# Designing a minibinder for the PacS HMA domain

The target is the HMA domain of the probable copper-transporting ATPase PacS from Synechocystis sp.

Target sequence: QTINLQLEGMRCAACASSIERAIAKVPGVQSCQVNFALEQAVVSYHGETTPQILTDAVERAGYHAR

Starting binder: PAFLAGLENLIRDIRTAERREPRVRRRLLDIIEREADRLAREVAEARRRLAAGRTPGEDPEELADDIEDAEHMIENLRARVEEARRRQ

A model of the two together, with the target as the first chain:
């Protein structure tokens, strides 16, 4: 399964790596790439993980996701 | 350090931007270039700290290597942005 998340609150390109790491910790995430300029994350995942679990992980890292 | 991670992300962003239609590509490249300029200032500040011996909590040799890598990445990044702007 693949989802695009809209991100808010990234003020620098290094923030993209922080978000990638936060999403990568969620069980079932296969890959995540965050694009700073587009303000989007592309997440590939499987198992019991849901879009809500992914957005919650981003929110806990200090950013907004929808 | 943070500036290397940021530069790596911007290089990937260029690949995405160059595949977009011209108006979107121009907007994305503007954003990328602005952030690259900010990171270049961060790298320049790091070089000044290194030259002044003000590197608390950092290994000076490792920092010097990271700065040199970042300077090469910035040069490469700017060239790629310029090339991407010329594409029709």
């Amino acid at each position: 399964q693949t989802i695009n998340l809209q991100l808010e609150g990234m003020r620098c390109a290094a923030c993209a790596s922080s978000i990638e790491r936060a999403i990568a910790k969620v069980p079932g995430v296969q890959s995540c790439q965050v694009n700073f300029a587009l303000e989007q994350a592309v997440v590939s995942y499987h198992g019991e993980t849901t879009p809500q679990i992914l957005t919650d992980a981003v929110e806990r890292a200090g950013y907004h996701a929808r | 350090p943070a500036f290397l991670a940021g530069l790596e992300n911007l290089i990937r962003d260029i690949r995405t931007a160059e595949r977009r239609e011209p108006r979107v590509r121009r907007r994305l490249l503007d954003i990328i270039e602005r952030e690259a300029d900010r990171l270049a200032r961060e790298v320049a500040e790091a070089r000044r700290r290194l030259a002044a011996g003000r590197t608390p909590g950092e290994d000076p040799e490792e920092l010097a290597d990271d700065i040199e890598d970042a300077e090469h990445m910035i040069e490469n990044l700017r060239a790629r942005v310029e090339e991407a702007r010329r594409r029709q």

All structures here are computed, and every effect on binding is an estimate that no experiment has checked.

## Helix 1 and the target's backbone

What does D13S do, given that binder Asp13 lies against target Asn35 and Phe36 and hydrogen-bonds to the backbone of Phe36 and Ala37? The swap is predicted to be harmful. Ser13 bonds only to Asn35, and losing the backbone bonds is the likely cost. The starting design remains the template, the best design so far, on which each round builds.

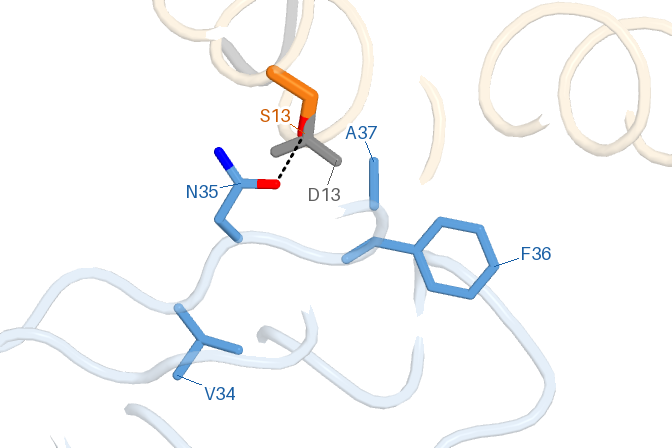
D13S beside target Val34 to Ala37, with the old side chain gray, the new one orange and target residues blue. Here and below, any dashes link polar atoms that lie close in one sampled model; the text counts only contacts that most of the models share.

How does D13N fare at the same aspartate? It is predicted to be helpful and enters the template. Asn13 keeps both backbone bonds, adds a hydrogen bond to target Asn35 and touches Asn35 and Ala37. An amide can both donate and accept hydrogen bonds, which may suit this site.

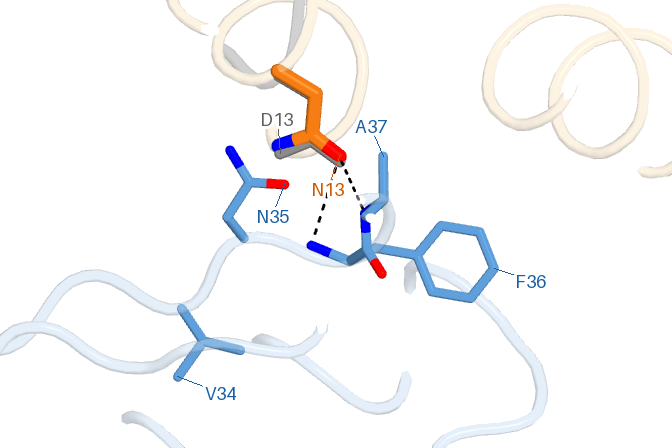
D13N beside target Val34, Asn35, Phe36 and Ala37.

Binder Gly6 grazes target Ala13 and Ala14, so what follows from G6A? This swap is predicted to be very harmful and is dropped. No reliable bound arrangement emerges. The added methyl might crowd this particular template against the target, but there are no contacts to confirm it.

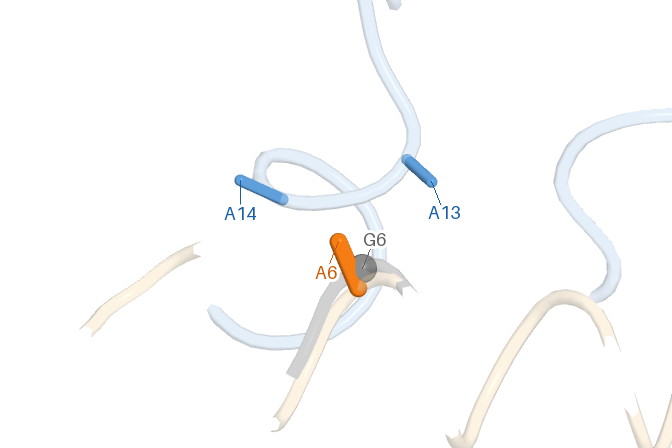
G6A near target Ala13 and Ala14.

What if N9Q, N13S and A70S come together? Binder Asn9 touches target Ala16 and bonds to the Val34 and Phe36 backbone, binder Asn13 holds Asn35 through Ala37, and binder Ala70, in helix 3, has no lasting contact. The set is predicted to be very harmful, so the template stands. Gln9 keeps its bonds and packs more widely, and Ser70 stays out of contact. Ser13 lacks the Phe36 backbone bond, a possible cause, though no swap is isolated.

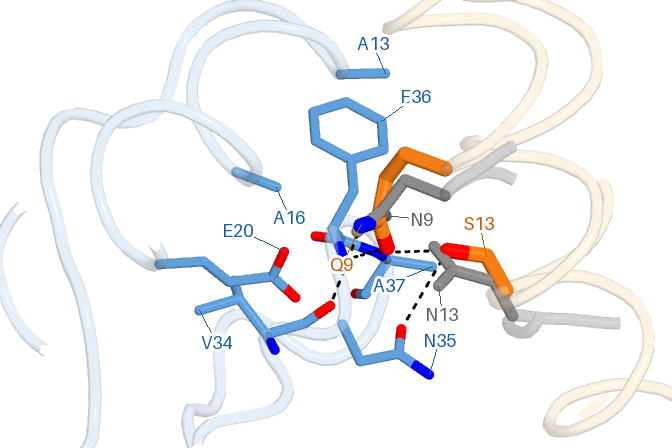
N9Q and N13S with target Ala13, Ala16 and Val34 to Ala37.

## Both helices and the target's Gln33 to Glu39 stretch

Binder Arg12 forms a salt bridge with target Glu20, binder Asn13 bonds to Asn35 and the adjoining backbone, and binder Leu28, in helix 2, rests on Ala37 and Leu38. What comes of R12F, N13S and L28A? Together they are predicted to be slightly helpful, and all three are carried forward.

Phe12 lies against target Gln33 and Asn35, Ala28 touches Ala37, and Ser13 now makes both backbone bonds. Binder Ala17 also reaches target Leu38, and binder Arg27 pairs with Glu39. A smaller residue 28 may let the helices settle close enough for serine to reach, but the credit belongs to the group.

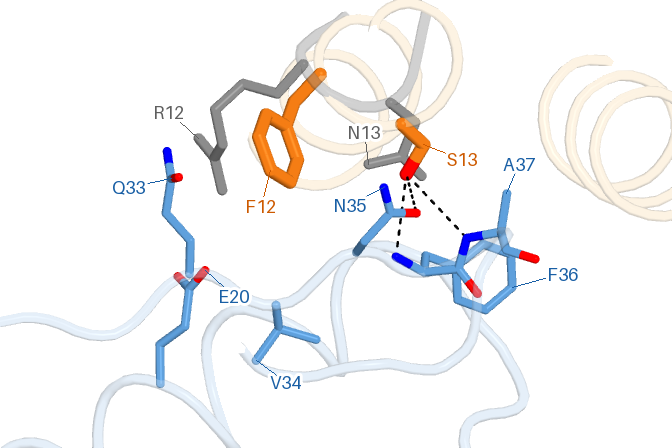
N13S and R12F with target Glu20 and Gln33 to Ala37.

What is the effect of I31M, where binder Ile31 contacts target Phe36 and Ala37? It is predicted to be harmless but brings no gain, so isoleucine stays. Met31 keeps both contacts and adds Glu39, suggesting that either hydrophobic side chain covers this patch.

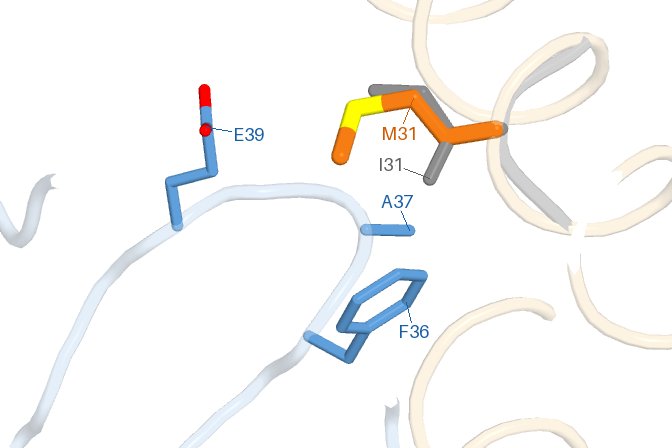
I31M beside target Phe36, Ala37 and Glu39.

Binder Ala28 sits against target Ala37, so how does A28I compare? Isoleucine is predicted to be harmful and is not kept. It touches target Leu38 instead, binder Ser13 loses both backbone bonds, and binder Ala17 leaves Leu38. The branched side chain probably props the surfaces apart.

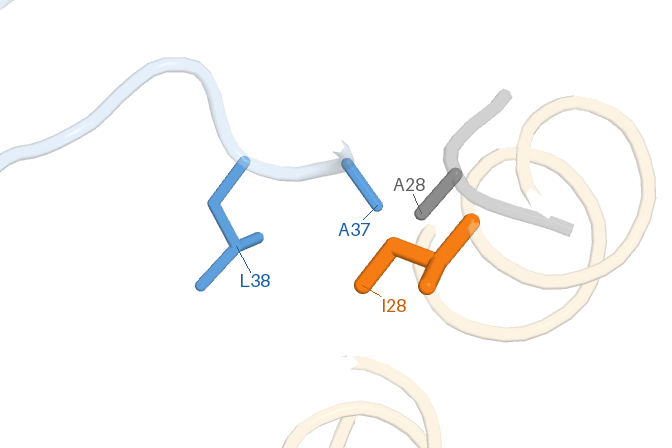
A28I beside target Ala37 and Leu38.

## Helix 1 and the target's Ala13 to Ala16 patch

What does N9Q do alone, with binder Asn9 bonded to the backbone of target Val34 and Phe36? Predicted to be slightly helpful, it joins the template. Gln9 keeps only the Val34 bond but nestles against target Ala13, Ala16 and Phe36, while binder Ile31 gains Glu39. The wider packing seems to outweigh the lost bond.

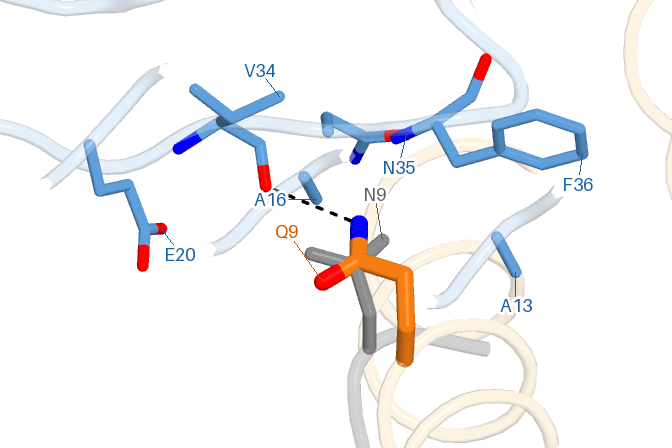
N9Q with target Ala13, Ala16, Val34 and Phe36.

How does G6A fare on this template, where binder Gly6 still skims target Ala13 and Ala14? This time it is predicted to be harmless, though with no advantage, and glycine stays. Ala6 brushes target Ala13, which binder Leu10 stops touching. Tolerance for the methyl apparently depends on the rest of the interface.

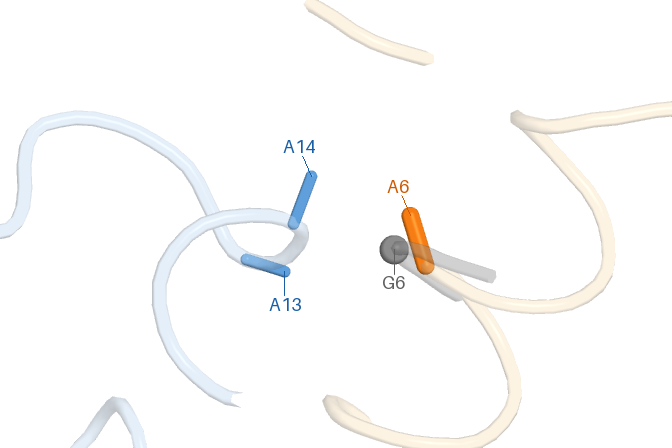
G6A alongside target Ala13 and Ala14.

What happens when G6A accompanies F12R and A28L? Besides that glycine, the round replaces binder Phe12, on target Gln33 and Asn35, and binder Ala28, on Ala37. The combination is predicted to be very harmful and is discarded. The binder cannot be placed reliably. The first G6A variant also carried Arg12 and Leu28, hinting that Ala6 is poorly tolerated in their company.

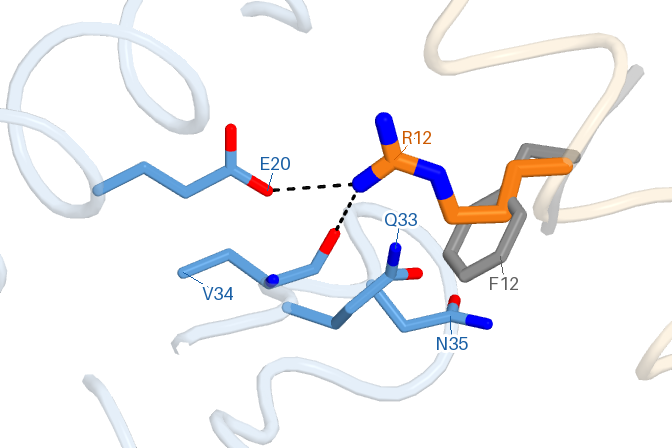
F12R with target Glu20, Gln33, Val34 and Asn35.

## Binder positions 12 and 28 and outlying sites

What about F3Y, F12K and A28K, given that binder Phe3 has no regular partner, Phe12 covers target Gln33 and Asn35, and Ala28 meets target Ala37? These swaps are predicted to be very harmful, and none is kept. No dependable complex forms in the prediction. A long, charged lysine may fit poorly at position 28, but its share is unknown.

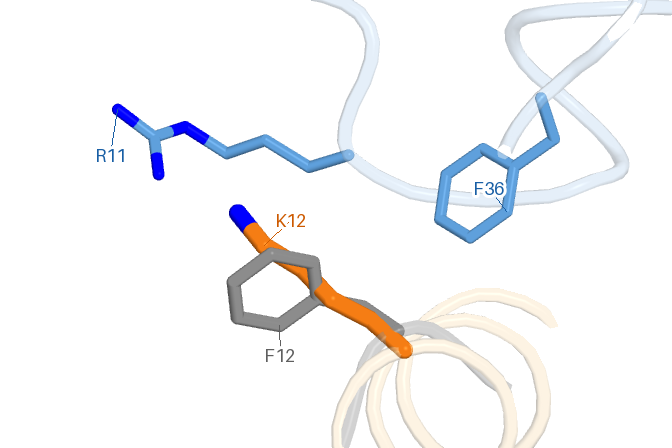
F12K near target Arg11 and Phe36, with the template overlaid on the variant's pose.

Binder Met73, in helix 3, makes no sustained target contact, so what does M73L change? The swap is predicted to be neutral, and the template stands. Leu73 also stays out of contact, which likely explains the result.

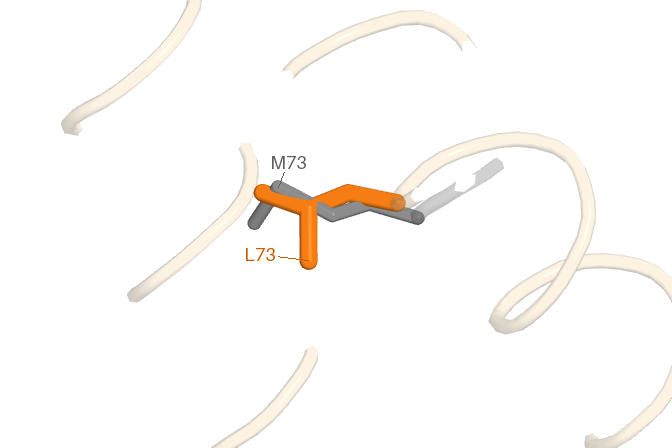
M73L, with no target residue near enough to draw.

What does A28M do at binder Ala28's contact with target Ala37? Methionine is predicted to be very harmful, so alanine remains. Met28 touches Ala37 and Leu38, and binder Arg38 gains target Arg11 and Cys12, while binder Ala17 and Ile31 lose Leu38 and Glu39, respectively. The extra bulk may tilt the binder out of its close fit.

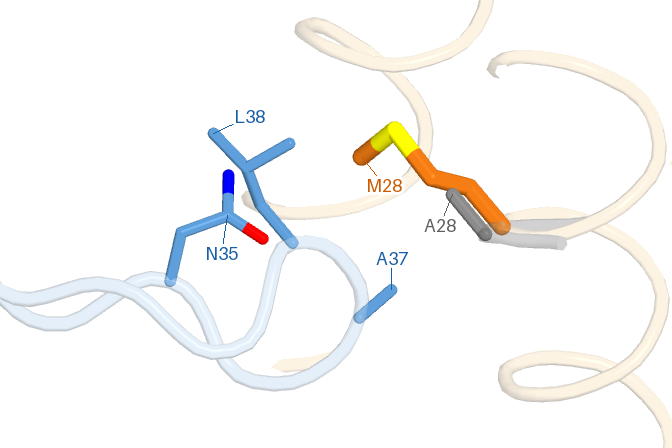
A28M beside target Asn35, Ala37 and Leu38.

How do F12R, I31M and E82A fare together? Binder Phe12 lies on target Gln33 and Asn35, binder Ile31 meets Phe36, Ala37 and Glu39, and binder Glu82, in helix 3, has no stable contact. The trio is predicted to be harmful and is set aside. Arg12 pairs with target Glu20, Met31 keeps the same partners, and Ala82 has none. Binder Ser13 and Ala17 lose their packing against Ala37 and Leu38. F12R is the likeliest cause, since I31M was harmless earlier, but it is not tested alone.

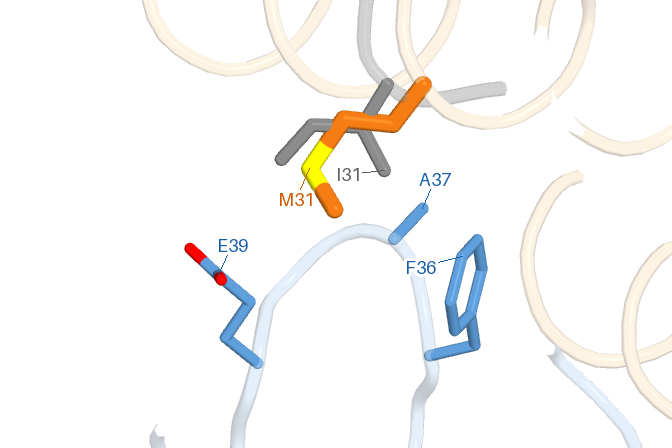
I31M with target Phe36, Ala37 and Glu39.

## Side chains around target Asn35, Phe36 and Glu39

Binder Leu10 touches target Ala13 and Phe36, while binder Phe12 and Ile31 hold the contacts just described. What results from L10F, F12V and I31H? The round is predicted to be very harmful, leaving the template unchanged. The binder docks differently, with Phe10 and His31 making no lasting contact and Val12 just grazing target Arg60. Reshaping so much of the hydrophobic face probably spoils its match to the site.

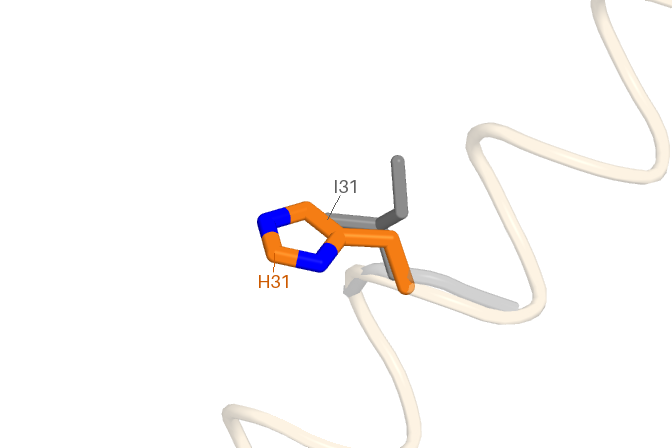
I31H, with the template overlaid on the variant's pose and no target residue near enough to draw.

Binder Arg27 forms a salt bridge with target Glu39, so what does R27N do? It is predicted to be harmless, without a benefit, and is not adopted. Asn27 has no steady partner, and binder Ala17 and Ile31 lose target Leu38 and Glu39. These contacts appear dispensable, so losing them is unlikely to explain other rounds fully.

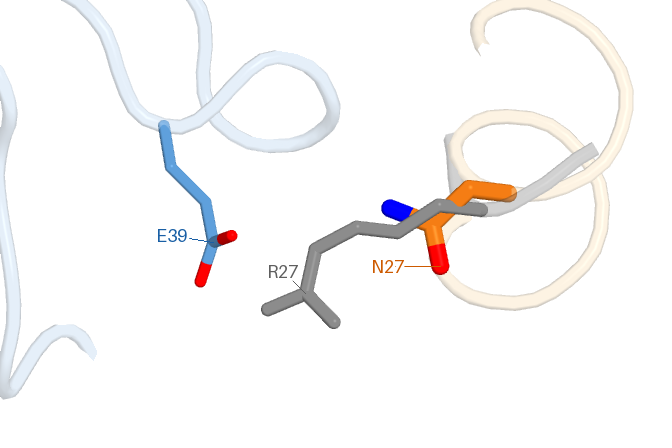
R27N beside target Glu39.

What does F12T do where binder Phe12 covers target Gln33 and Asn35? Threonine is predicted to be harmful, and phenylalanine stays. Thr12 only brushes Asn35, and binder Ala17 loses Leu38. The short side chain probably cannot span the surface that the flat ring covers.

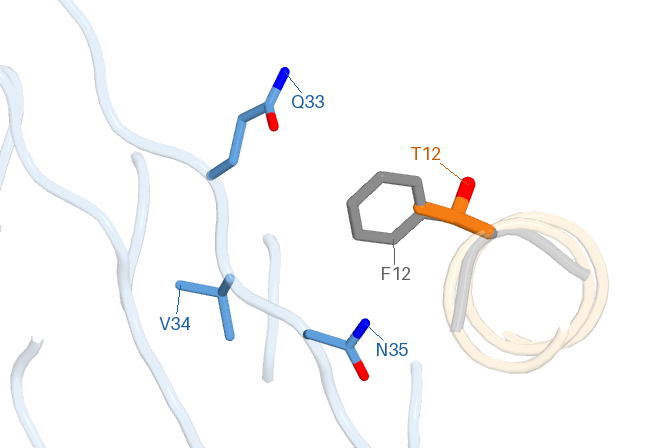
F12T beside target Gln33, Val34 and Asn35.

## The whole interface

The best design carries N9Q, R12F, D13S and L28A. It is predicted to be far better than the start, with moderate confidence in its modeled interface.

Final binder: PAFLAGLEQLIFSIRTAERREPRVRRRALDIIEREADRLAREVAEARRRLAAGRTPGEDPEELADDIEDAEHMIENLRARVEEARRRQ

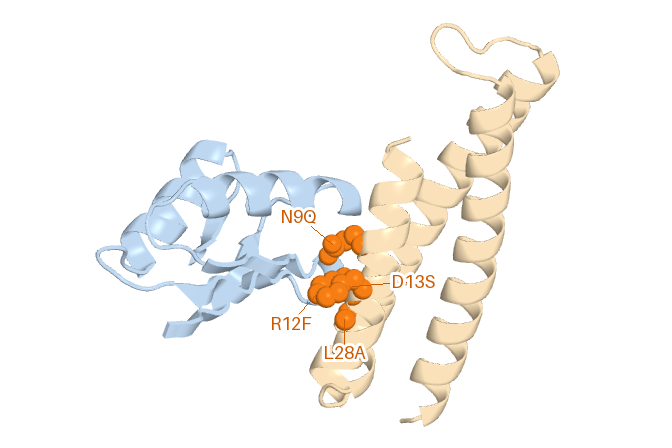
The final complex, with the target pale blue, the binder pale orange and side chains that differ from the start as orange spheres.

The predictions favor a binder that hydrogen-bonds to the target's backbone at Val34, Phe36 and Ala37 and packs closely around it. On binder helix 1, that means glutamine at 9, phenylalanine at 12 and a compact polar residue at 13, where serine serves only when its surroundings let it reach the backbone. On helix 2, they favor alanine at 28 and a hydrophobic isoleucine or methionine at 31. Binder Leu10, Thr16, Ile32 and Glu35 also contact the target, though none is varied alone, while the salt bridge from binder Arg27 appears optional.

The predictions argue against bulk at binder position 28, giving up the ring at 12, and reshaping positions 10, 12 and 31 at once. Glycine is the safer choice at 6, where alanine ranges from harmless to very harmful depending on the template.